The target is a DUF6894 domain-containing protein from Methylobacterium, possibly a single domain of it. The binder is a nanobody, numbered sequentially rather than by an antibody scheme.

Target sequence: MPRYFFNIRDRTGLIDDPDGDEVASVAAVQVLAKAIVDDILGNPGTYGDPQAWQRRSFEITDETGDIVLVVPFDDRVADD

Starting nanobody: QVQLVESGGGLVQAGGSLRLSCAASGRDFRIVLMGWFRQAPGKEREFVAAITWINDITYYADSVKGRFTISRDNAKNTVYLQMNSLKPEDTAVYYCAALAGPSYRSIGDYSLYWGQGTQVTVSS

Modelled complex:
Amino acid sequence: MPRYFFNIRDRTGLIDDPDGDEVASVAAVQVLAKAIVDDILGNPGTYGDPQAWQRRSFEITDETGDIVLVVPFDDRVADD
Amino acid sequence: QVQLVESGGGLVQAGGSLRLSCAASGRDFRIVLMGWFRQAPGKEREFVAAITWINDITYYADSVKGRFTISRDNAKNTVYLQMNSLKPEDTAVYYCAALAGPSYRSIGDYSLYWGQGTQVTVSS
């Protein structure tokens, strides 16, 4: 199975995911990333102020280092 | 560690229905998302459906929308896949997957766990 790295981009730089995870496809990576975003934003007692997280994004790379997906924590379109 | 146990697979005629179950067990884990993937012979494993634990958001592959329904039982850490209007192209090994979050009060790594799979065979 392919391996993907769930790196976090913020204002000061990129926080690397050192281990990555084996995931079958980029479509599944998107589902996982969105679920983690929702978990972080929905649990401020655990993860802190959601507005601080909303300036971040997942910058997901494959084993070659290529970006395959960017998932922002800022979910302005979710309220459509 | 989380262990996932699938059940409910089998042989069914086209147009029929099956219900898959997957139970998560272990210690010191919090489920964030559970779901299903499938792998047909000679093909890559593909996403089928997933459901989030905190807010019940469901995701479906286009090939199963309207035919499959994912649901969960929070008390049992169990996810279900109701498969209706089954087609021969749905024949595959179905794998349960779970995304677990860090333990209480920590920002840590999320972990992805897989079951061993259950065979679904749809005859024409």

The site is mostly helical. It presents nonpolar target residues (A28, V31, L32, A35, I36), two aspartates (D38, D39) and the aromatics Y47 and W53. The nanobody meets it with all three CDR loops and part of its framework. All structures and binding outcomes here come from a model, and none is measured.

The first mutant is Y110L, in CDR3. The tyrosine packs against target I36 and D39 and hydrogen bonds to D39 and Y47. Computed binding goes down, and the model finds no reliable pose. Leucine is hydrophobic but cannot form side-chain hydrogen bonds, which probably explains the loss.

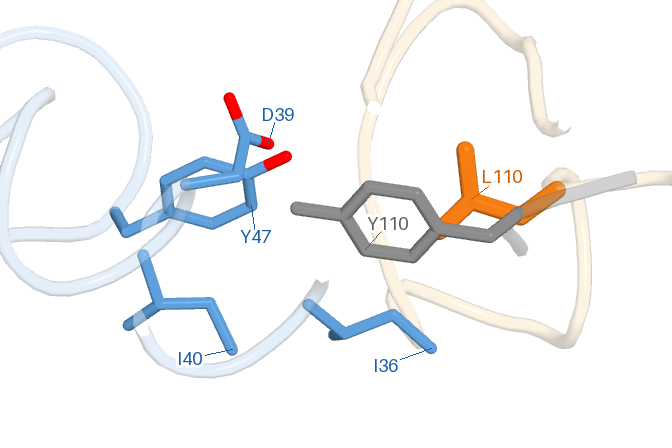
Y110L, with the old side chain in gray, the new one in orange and target I36, D39, I40 and Y47 in blue. In every panel, a dashed line is a polar contact in that particular model; the discussion ignores those that don't recur across predictions.

The next mutant combines R30W, N55R and Y110W. R30 in CDR1 forms a salt bridge with target D39 and a hydrogen bond to Y47, N55 in CDR2 grazes D38, and Y110 has the contacts just described. This is expected to be a much weaker binder, with no trustworthy pose. Both hydrogen-bonding partners of D39 and Y47 are replaced at once, a plausible cause, though no single mutation can be blamed.

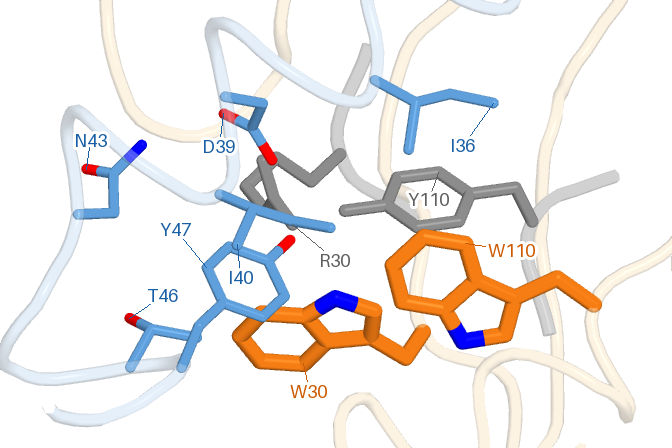
Y110W and R30W near target I36, D39 and Y47.

S106G and D109S both lie in CDR3, where S106 only brushes target Y47 and D109 has no stable contact. The pair is predicted to be beneficial and is carried forward. Neither new residue holds onto the target, so contacts do not explain the gain. Greater loop freedom, or less negative charge near an acidic target, might contribute.

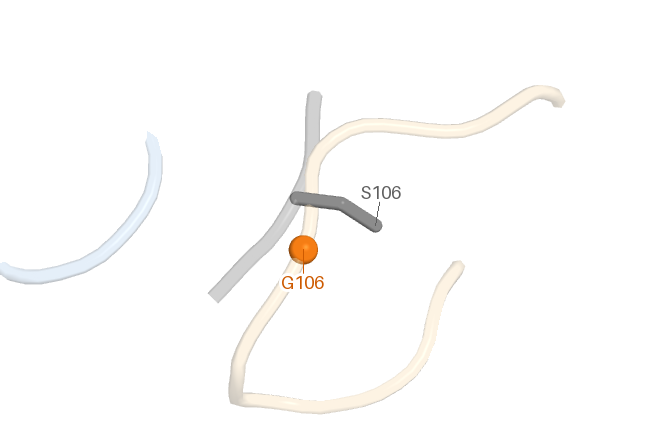
S106G, with no target residue close enough to draw.

V32L lengthens a CDR1 side chain that rests on target A35 and D39. Computed binding falls sharply, and the complex cannot be placed with confidence. Valine likely fills a space against the helix that is too tight for leucine.

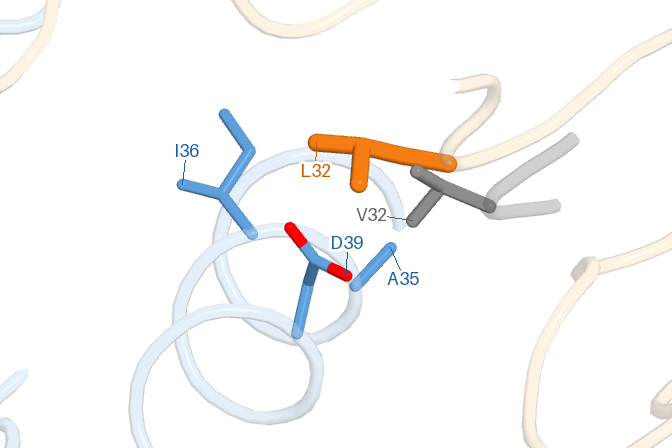
V32L beside target A35, I36 and D39.

T52Y and Y110Q come together. T52 in CDR2 sits against target A35, while Y110 reaches I36, D39 and Y47. The mutant is far inferior by the score and has no dependable pose. Tyrosine may crowd A35, and glutamine, though it can hydrogen bond, lacks a ring for packing. Either could be responsible.

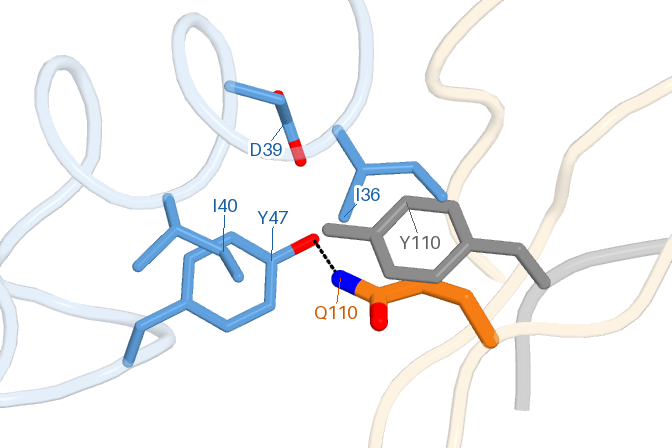
Y110Q among target I36, D39, I40 and Y47.

L99E changes a CDR3 leucine that lies on target L32 and I36. It is predicted to be strongly deleterious, leaving no convincing pose. Burying a carboxylate against two nonpolar side chains would strip away its water without offering a partner.

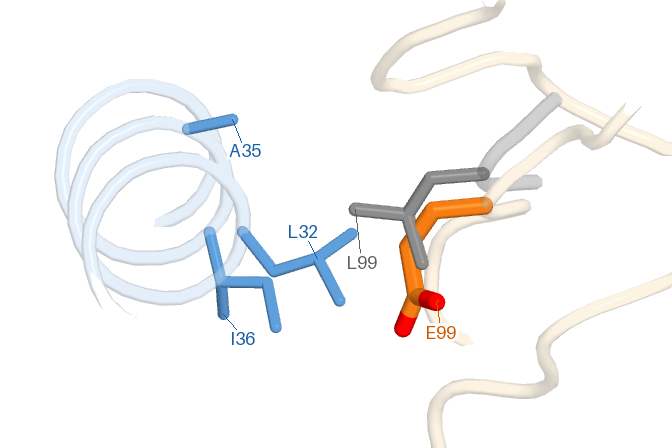
L99E facing target L32, A35 and I36.

Y59K replaces a CDR2 tyrosine in contact with target V31. The model expects a far weaker binder and settles on no clear pose. Lysine gives up the flat packing surface and brings a positive charge near target K34, and both may count against it.

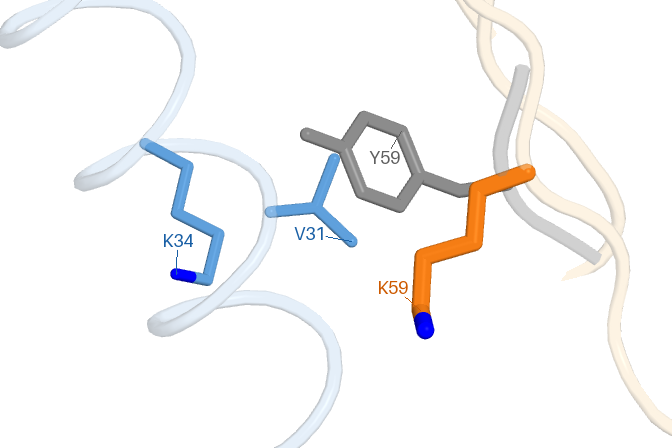
Y59K next to target V31 and K34.

N55R, I107L and Y110E make up the next mutant. In the best design so far, N55 hydrogen bonds to target D38, I107 in CDR3 has no lasting contact, and Y110 still engages I36, D39 and Y47. Computed binding drops steeply, without a credible pose. A glutamate beside D39 should be repelled, although the other two mutations may share the blame.

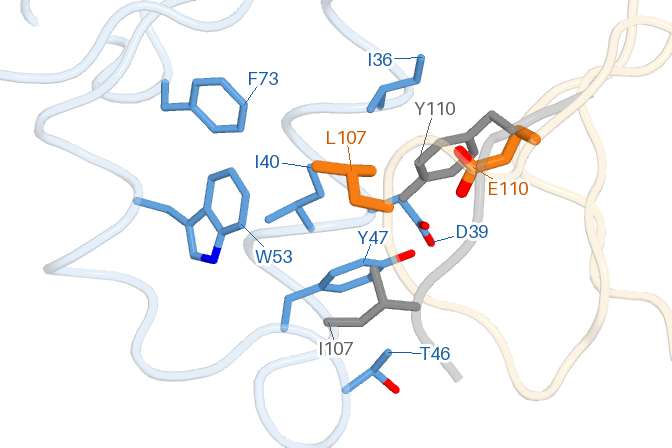
I107L and Y110E laid onto the earlier design's pose, with target I36, D39, Y47 and W53.

Now take N55G, Y59F and L112F. N55 bonds to target D38, Y59 touches V31, and L112 in CDR3 packs against L32. The combination is inferior by the score. G55 still bonds to D38, through a backbone hydrogen bond, F59 meets V31 and K34, and F112 stays on L32. Elsewhere, binder L33 and P102 pick up target V31 and Y47, respectively, while binder I54 leaves G42. With so much preserved, the contacts give no clear cause.

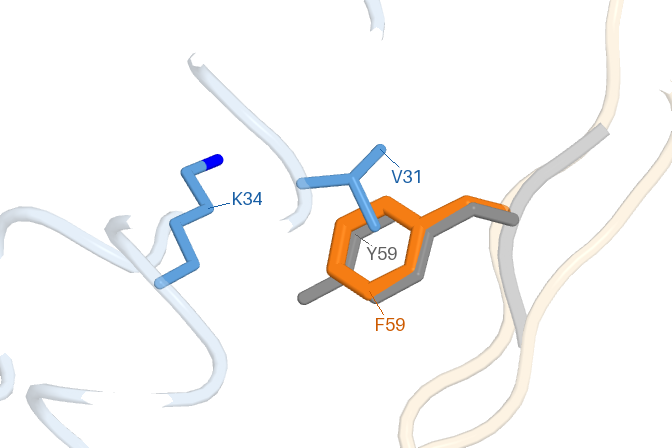
Y59F with target V31 and K34.

I54R is paired with S103R. I54 in CDR2 lies against target D38 and G42, whereas S103 in CDR3 makes no regular contact. The pair is predicted to be roughly neutral. R54 keeps G42 and adds a salt bridge and a backbone hydrogen bond with D38, but R103 finds no partner and binder T52 slips off A35. The lost packing may offset the new bonds.

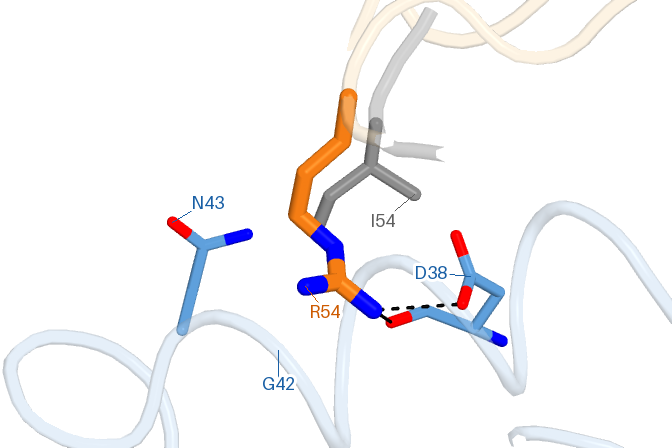
I54R beside target D38, G42 and N43.

I57L alters a CDR2 residue that just skims target D38. Computed binding hardly moves. Leucine skims D38 too, and one nonpolar side chain presumably offers an aspartate as little as the other.

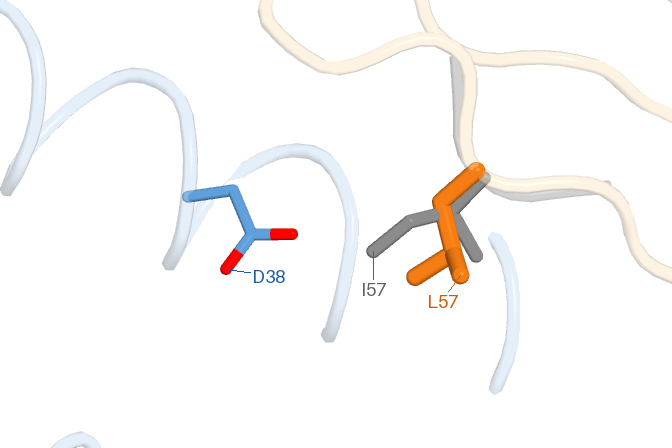
I57L near target D38.

T52P, Y110H and L112Y change the residues that meet target A35, the I36/D39/Y47 cluster and L32, respectively. The result is expected to be a weaker binder. H110 packs against I36 and Y47 and keeps both hydrogen bonds, and Y112 remains on L32, but P52 loses A35. Binder L33 and P102 gain contacts, while binder F47 and I54 lose theirs. Histidine seems to mimic tyrosine in part, and the cost may lie in any of the three mutations.

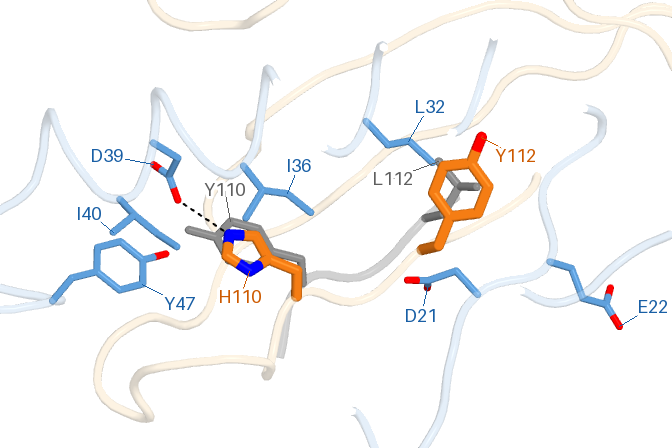
Y110H and L112Y, with target L32, I36, D39 and Y47 among the residues drawn.

Y59F now appears alone, removing the hydroxyl from the ring that touches target V31. By the score, it is about level with the best design so far. F59 contacts V31 and K34, and binder L33 gains V31, while binder F37, L112 and W114 lose some packing. Set beside Y59K, this suggests that the ring matters more than the hydroxyl. It also points to N55G or L112F, or the combination, as the trouble in the earlier mutant containing Y59F.

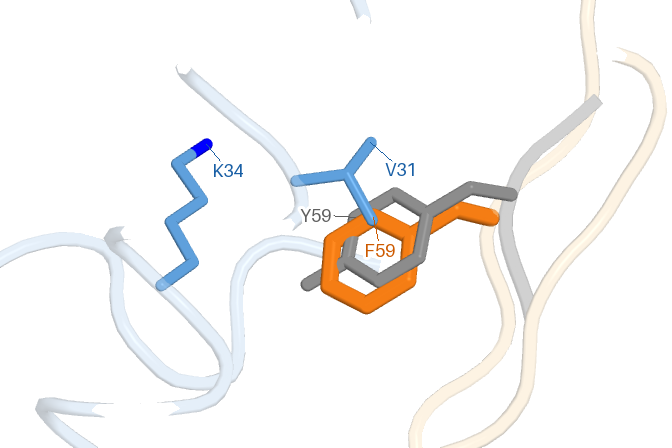
Y59F on its own, against target V31 and K34.

The following mutant carries I57R, I107P and G108F. I57 barely reaches target D38, and neither CDR3 residue has a persistent contact. Computed binding goes up, and all three mutations are kept. R57 forms a salt bridge with D38, P107 packs against target I8 and W53, and F108 lies across target I8, I15, D16 and D17. Charge pairing and added buried surface are both plausible reasons, but their shares cannot be separated.

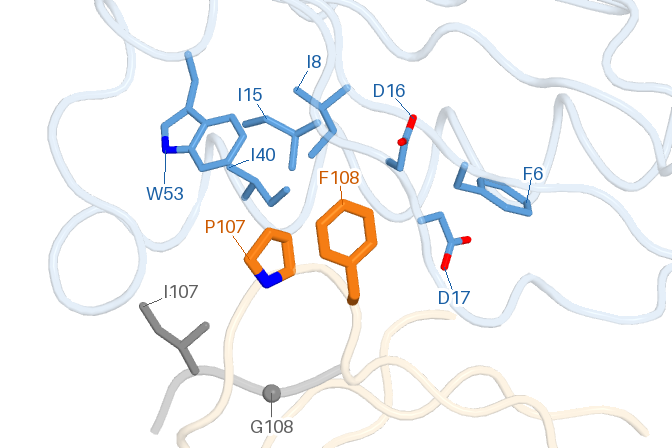
G108F and I107P, with the old binder laid onto the new pose, near target I8, I15, D16, D17 and W53.

S111R changes a CDR3 serine with no steady hold on the target. Its predicted effect is about neutral. R111 also finds no stable partner, and binder P107 loses target W53. Positive charge apparently adds little without an acid to pair with.

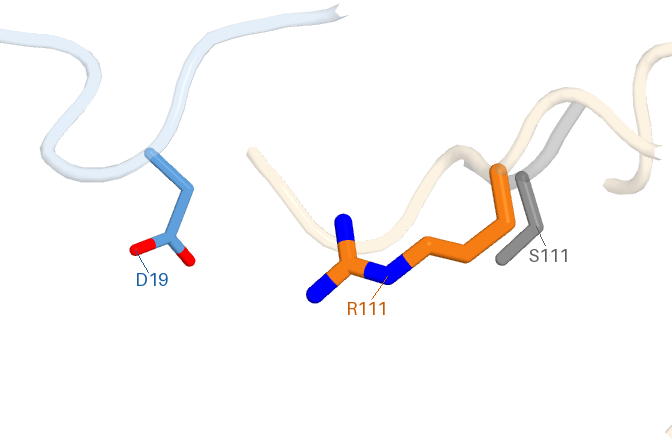
S111R with target D19.

G101I adds a branched side chain to a CDR3 position that has no consistent target contact. This mutant is superior by the score and is kept. I101 only grazes target D39 and Y47, but the loop's contacts shift. Binder P107 trades target I8 and W53 for T46 and Y47, including a backbone hydrogen bond to Y47, and F108 leaves I15. The benefit is probably indirect, with isoleucine restricting the shape of the loop.

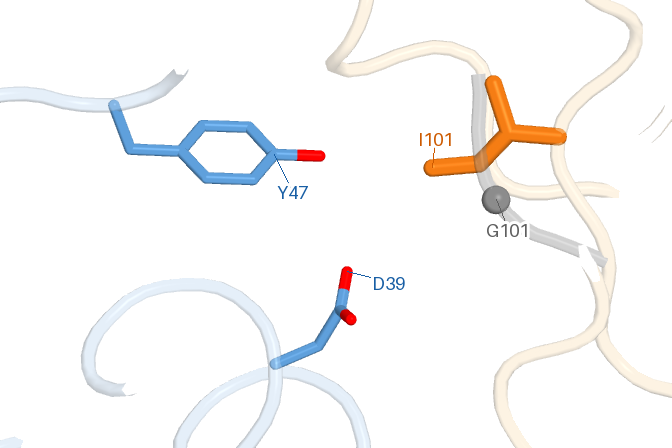
G101I beside target D39 and Y47.

That mutant is the best design overall, carrying I57R, G101I, S106G, I107P, G108F and D109S. It is expected to be a much stronger binder than the starting nanobody, although its modelled interface is only moderately confident.

Final sequence: QVQLVESGGGLVQAGGSLRLSCAASGRDFRIVLMGWFRQAPGKEREFVAAITWINDRTYYADSVKGRFTISRDNAKNTVYLQMNSLKPEDTAVYYCAALAIPSYRGPFSYSLYWGQGTQVTVSS

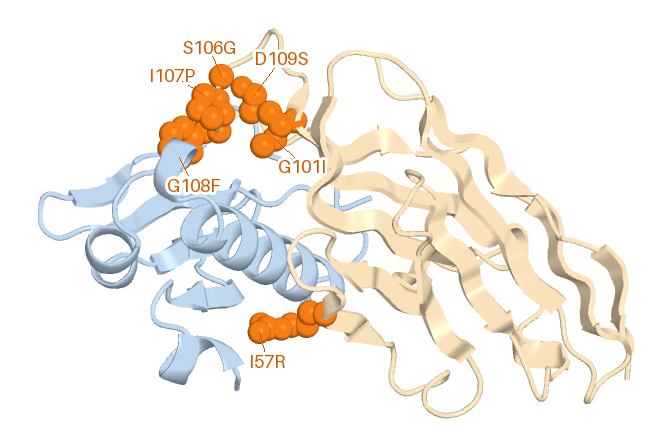
The final complex, with the target in pale blue, the binder in pale orange and the side chains that differ from the start as orange spheres.

For this target, the predictions favor a snug nonpolar core. Binder V32 covers target A35, with T52 alongside, L99 and L112 cover L32, and L99 also reaches I36. An aromatic ring at binder position 59, either tyrosine or phenylalanine, suits target V31. Framework residues F37, F47 and W114 add packing, though they were never varied.

The target's aspartates call for hydrogen-bond donors and well-placed positive charge. Binder R30 and Y110 hold target D39 and Y47, and every mutant lacking Y110 is predicted to be weaker. Binder N55 and R57 engage target D38. The predicted gains all come from mutating positions that had little or no target contact at the time, mostly in CDR3, where P107 and F108 end up against target T46, Y47 and W53.

The predictions argue against a longer side chain like leucine at binder position 32, glutamate at 99, lysine at 59 and replacing Y110. They also give little reason to add an arginine that has no partner.